The target is Ladderlectin-like, from Euteleosteomorpha.

Target sequence: PVLEEAAAPESRFNYCPDGWYSHNSRCFIVSNTASTWFSAEEHCTGLGAHLASATNPREYAFLQEITKRSGLSNAWLGGFRLQSRWMWIDSQGLYYTNWYSQSSSSSYPCMYLTTSNGWCNTQCTSSLRFICSKNPFTC

Starting minibinder sequence: SRARFLRKLAQAKREFRAQIADLSPNQRKRGLRLAALIYAVAKKEYKKMPVDEMIQDIRDLNKMIAAYVRANPGDDGDAGDDELDDALFDNN

Every structure and outcome here reflects how a prediction model sees the interface, and none was measured in a lab.

The first round makes two substitutions in the binder's third helix, D57L and L61Y. Both original residues touch the target's L82, and D57 also hydrogen-bonds to the backbone of target Q83. The pair scores below the starting design, which remains the parent sequence. Y61 reaches target F38, F80 and R81 as well as L82, but L57 cannot make the hydrogen bond. Either change could be responsible, and a wider set of contacts evidently does not guarantee a better design.

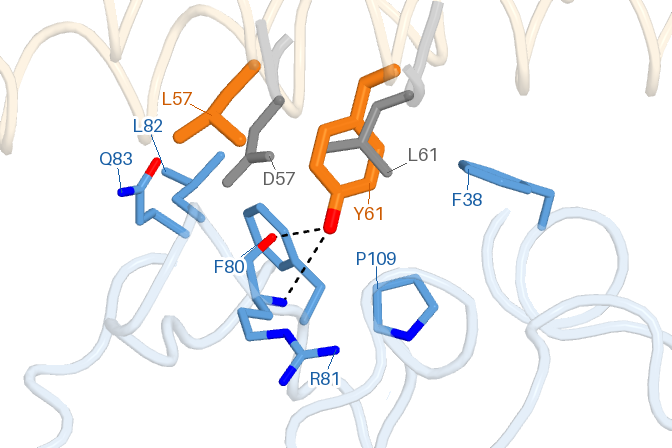
D57L and L61Y near target F38, F80, L82 and Q83, with old side chains gray, new ones orange and target residues blue. Dashes in these pictures mark polar contacts in a single prediction; a bond that most other predictions lack is treated as absent in the text.

Next come A40K and L61M. A40, in the second helix, has no consistent contact with the target, while L61 rests against target L82. This variant scores above the parent sequence, and both substitutions carry forward. K40 still finds no partner, but M61 now meets target F38 and P109. A flexible methionine fitting against these rings is the likelier explanation, though neither substitution is tested alone.

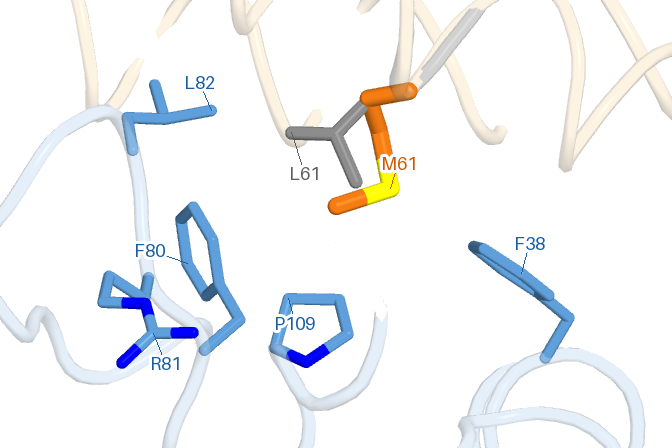
L61M among target F38, F80, L82 and P109.

Round three combines L34V and Y68R. L34 lies against target F38, E41 and E42, while Y68 touches F38 and S39 and hydrogen-bonds to E42. The result scores far below the parent sequence. V34 retains only target E42, and R68 trades the tyrosine's partners for T36. Both positions let go of target F38, so uncovering that aromatic ring may be the shared cost.

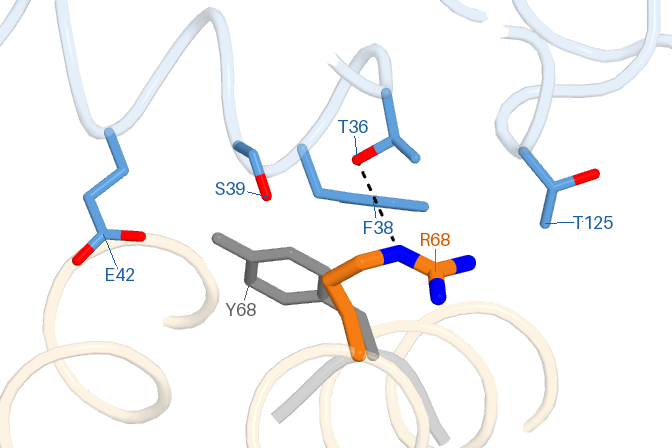
Y68R with target T36, F38, S39 and E42.

L37R changes a second-helix leucine that touches target E41, H50 and I89. It scores about level with the parent sequence and is not kept. The arginine hydrogen-bonds to target S91 and to the backbone of I89 and D90. Those bonds may only repay the cost of pulling polar groups away from water.

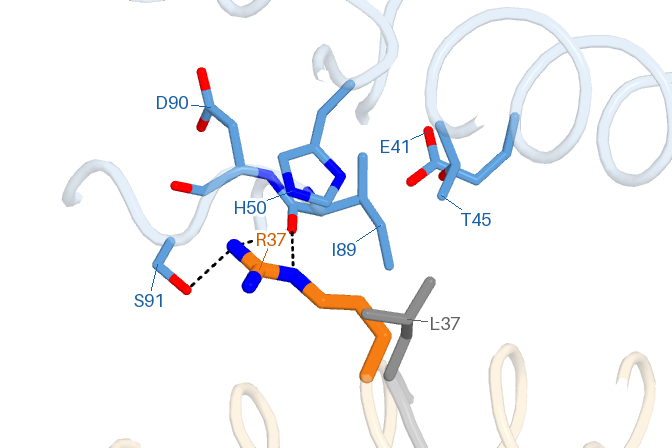
L37R beside target E41, H50, I89, D90 and S91.

R30E reverses the charge of a second-helix residue that forms a salt bridge with target E42. The design scores far below the parent sequence. E30 still sits against E42, but the bridge is gone, and the binder's Y68 also loses its hydrogen bond to that glutamate. Turning an attraction into a repulsion probably unsettles this whole patch.

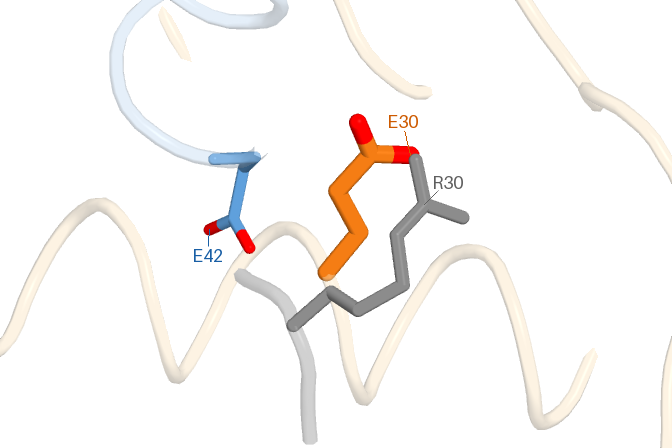
R30E opposite target E42.

In round six, D76S removes a negative charge from a binder loop near the similarly charged target E42. It scores much like the parent sequence, so D76 stays. The serine makes no lasting contact with the target. Any repulsion from this loop is presumably too weak for its removal to matter.

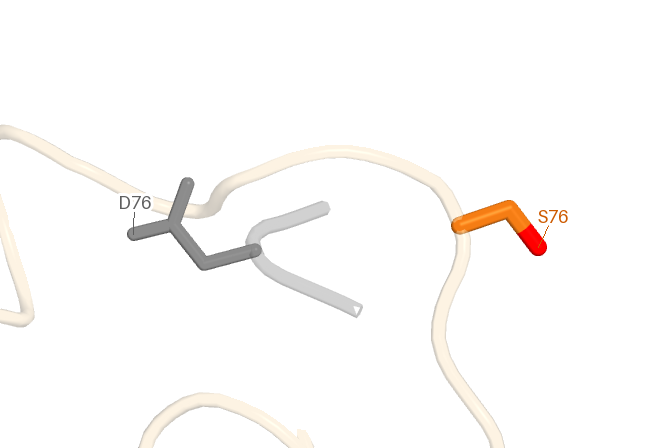
D76S, with the old binder overlaid on the new pose and no target residue near enough to draw.

M64Q replaces a third-helix methionine nestled against target F38 and P109. This one scores below the parent sequence. Glutamine keeps the contact with F38 but loses P109. The two side chains are similar in length, which suggests that a polar amide suits this greasy surface less well than methionine's nonpolar tip.

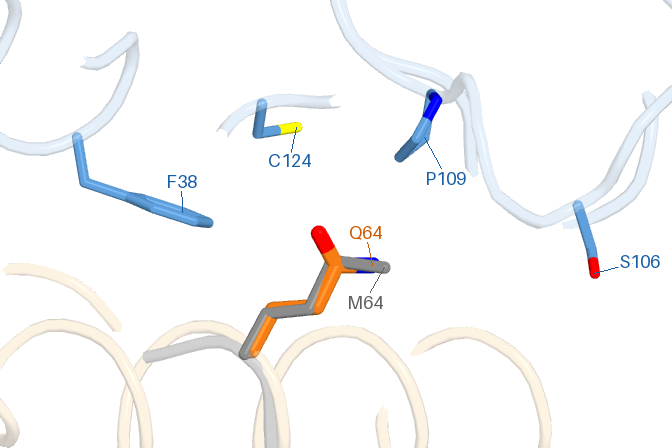
M64Q near target F38, S106, P109 and C124.

I58W puts a large aromatic ring in the third helix, where isoleucine only grazes target L82. The variant scores on a par with the parent sequence and is set aside. Tryptophan finds no steady partner, and the binder shifts: its Y46 gains contact with target R85, while K48 and M49 no longer lean on that residue. The gains and losses appear to cancel.

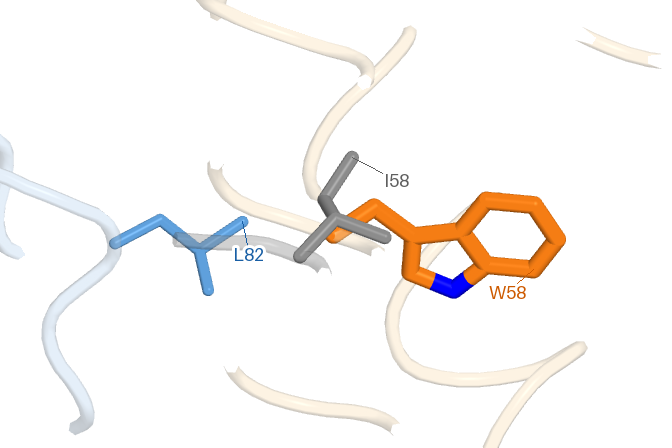
I58W near target L82.

Round nine pairs I38Q with D57E. I38, in the second helix, touches target F80, while D57 lies against target L82 and Q83 and bonds to the latter's backbone. Together they score far below the parent sequence. The new residues preserve all these interactions, so the contacts do not explain the drop. A polar amide against F80 or a longer side chain at binder position 57 could each be costly.

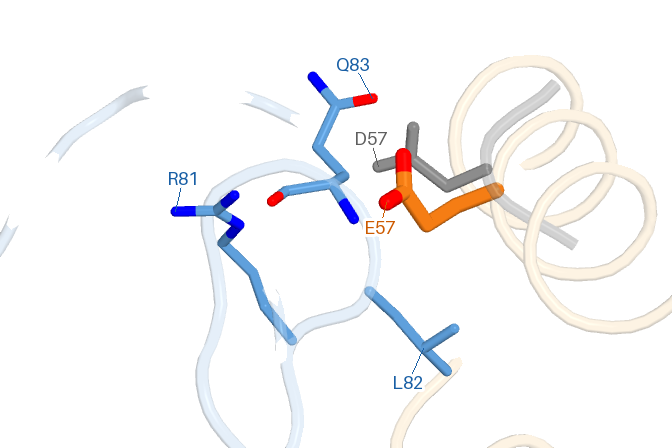
D57E alongside target R81, L82 and Q83.

Y68H puts a smaller ring in place of the third-helix tyrosine that contacts target F38, S39 and E42. It scores about the same as the parent sequence, which stays as it is. Histidine still touches F38 and S39 and still hydrogen-bonds to E42, so it seems to cover most of the tyrosine's job.

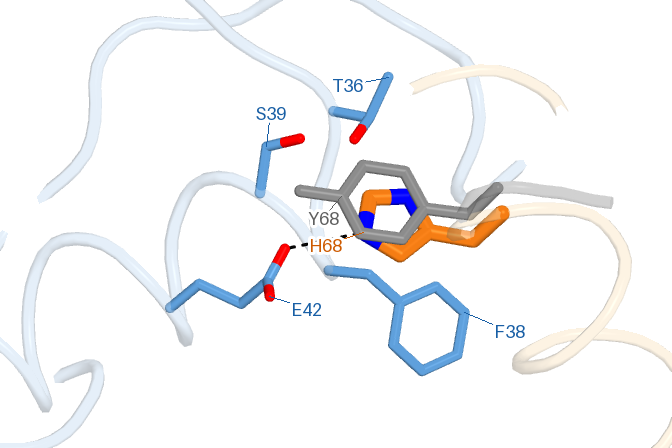
Y68H facing target T36, F38, S39 and E42.

Y68D swaps the same tyrosine, with its ring against target F38 and its hydrogen bond to E42, for a short acid. The design scores above the parent sequence and takes its place. D68 hydrogen-bonds to target T36 and S39 while staying in touch with F38, and farther away the binder's E53 and D57 gain hydrogen bonds to target Q83. Threonine and serine hydroxyls are good partners for a carboxylate, which may outweigh the like charge of nearby E42.

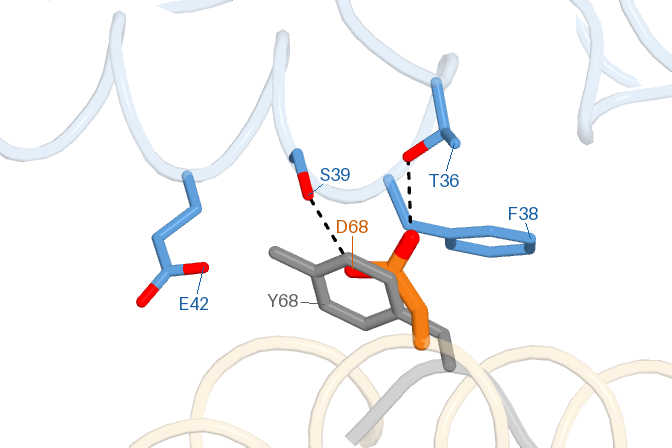
Y68D facing target T36, F38, S39 and E42.

Round twelve tries D57L alone. In the current parent sequence, D57 touches target L82 and hydrogen-bonds to both the backbone and side chain of Q83. The substitution scores far below that parent. Leucine remains against both residues without either bond, and the binder's M49 loses touch with them. Lost hydrogen bonds could explain this, as could a bulky side chain crowding the site.

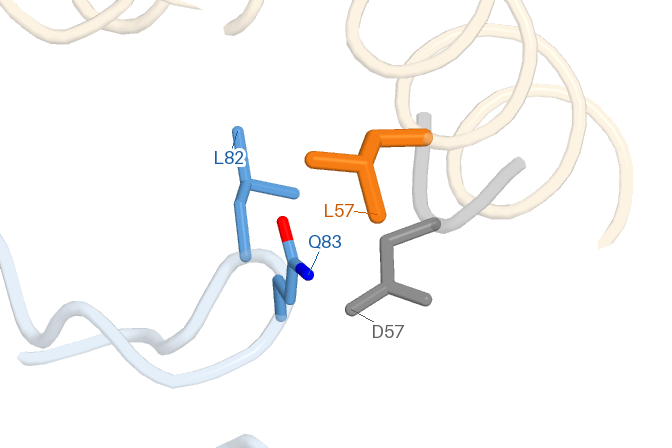
D57L against target L82 and Q83.

L37T shortens the leucine that meets target E41, H50 and I89. It scores roughly even with the parent sequence and is not adopted. Threonine keeps only I89, while the binder's R33 picks up target T45. As with arginine earlier, the leucine's particular contacts look dispensable.

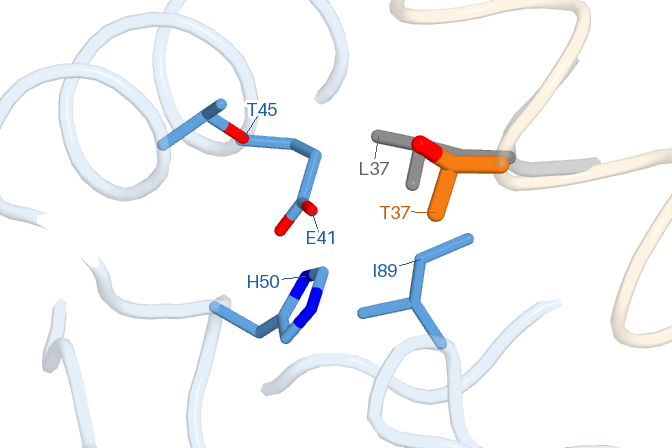
L37T near target E41, T45, H50 and I89.

Y46Q alters a second-helix tyrosine with no regular target contact. The variant scores neither clearly above nor below the parent sequence, and Y46 stays. Glutamine also remains out of contact, as might be expected for a position that contributes little to the interface.

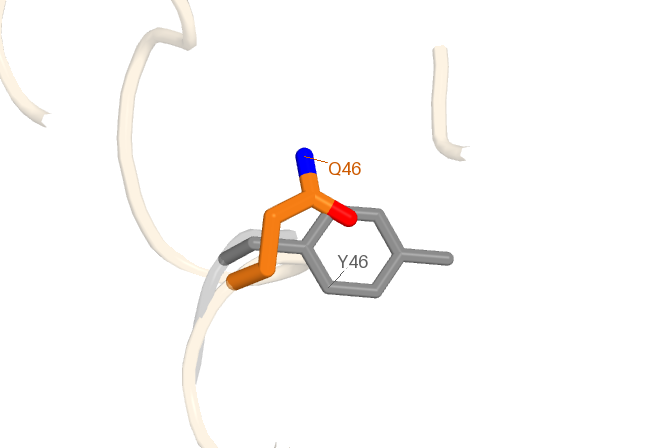
Y46Q, with no target residue close enough to show.

Round fifteen brings I38M and D57A. I38 sits against target W37 and F80, and D57 holds its hydrogen bonds to target Q83. The pair scores level with the parent sequence and is not carried forward. M38 touches target F80 and L82, while A57 touches L82 and Q83 without those bonds. Unless methionine is masking a loss, the bonds are expendable, and leucine's trouble at position 57 was more likely its bulk.

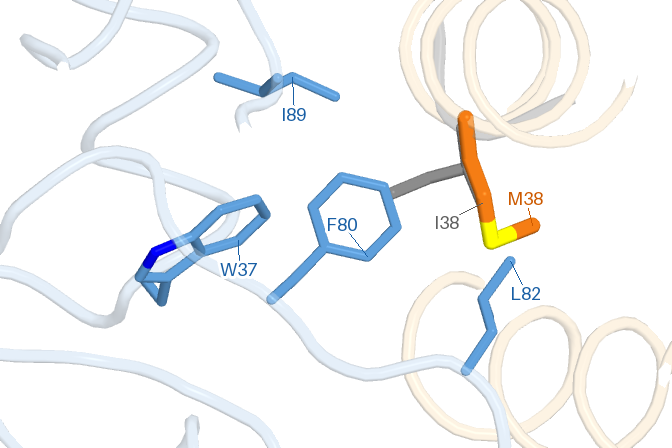
I38M among target W37, F80, L82 and I89.

D57G removes that aspartate's side chain altogether from its place against target L82 and Q83. This scores above the parent sequence and becomes the new parent. Glycine itself hardly brushes the target, but its neighbors make new contacts: binder E53 hydrogen-bonds to target S84, M54 meets target M87, and Q56 meets target Q83. Clearing space probably lets the third helix settle against this stretch. That fits the series, in which designs with leucine or glutamate here fall back and the one with alanine holds level.

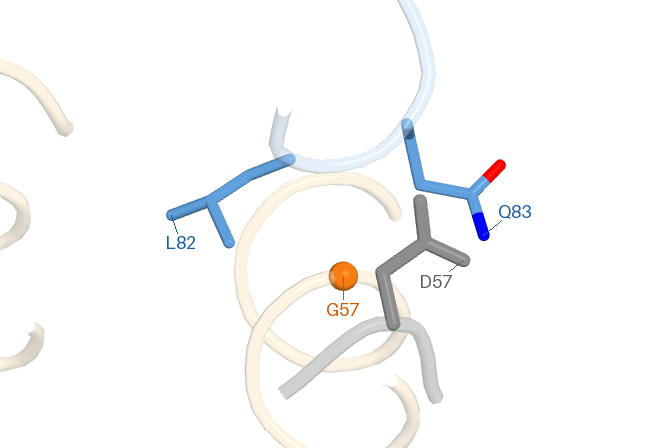
D57G beside target L82 and Q83.

Round seventeen combines L37K with the reversion D68Y. L37 now touches only target E41, while D68 hydrogen-bonds to target T36 and touches F38. The combination scores about the same as the parent sequence, and neither substitution is kept. K37 forms a salt bridge with target E41 and a hydrogen bond to T45, and Y68 recovers its bond to target E42. Since aspartate earlier outscored tyrosine, the lysine may be offsetting a loss, but this round cannot separate the two.

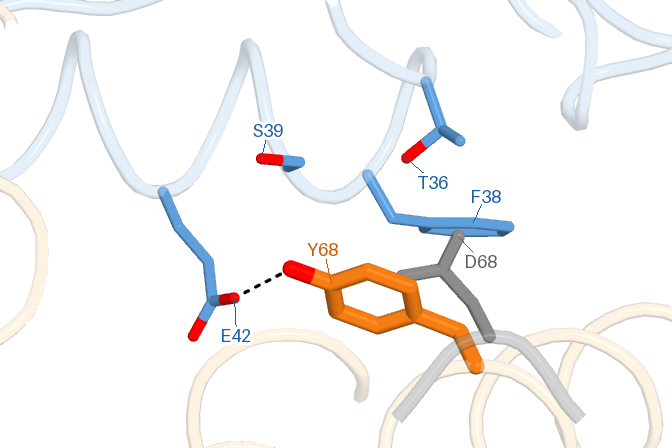
D68Y with target T36, F38, S39 and E42.

The best design overall comes from round sixteen and carries A40K, D57G, L61M and Y68D. It scores far above the starting design, and its interface is predicted with confidence.

Final sequence: SRARFLRKLAQAKREFRAQIADLSPNQRKRGLRLAALIYKVAKKEYKKMPVDEMIQGIRDMNKMIAADVRANPGDDGDAGDDELDDALFDNN

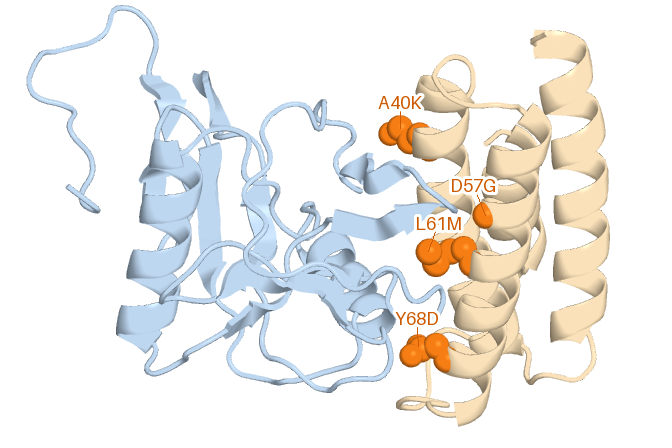
The final complex, with the target pale blue, the binder pale orange and side chains that differ from the start as orange spheres.

The predictions favor a binder that covers the target's hydrophobic surface around F38, F80, L82, M87 and P109 with nonpolar side chains. Binder L34, I38 and V41 supply these from the second helix, and M54, M61, M64 and I65 from the third. Methionine is preferred to glutamine at 64, and it looks suitable at 61, although that evidence comes from a paired substitution.

Around this core, the modelled interface favors a positive charge at binder position 30 to pair with target E42, a short hydrogen-bond acceptor at 68 near target T36 and S39, and glycine at 57 beside target L82 and Q83. Binder positions 37, 46, 58 and 76 tolerate the substitutions tried without benefiting from them. The predictions argue against an acid at 30, bulk at 57 and a polar amide at 64. They also cast doubt on L34V, Y68R and I38Q, each of which appears only as part of a pair.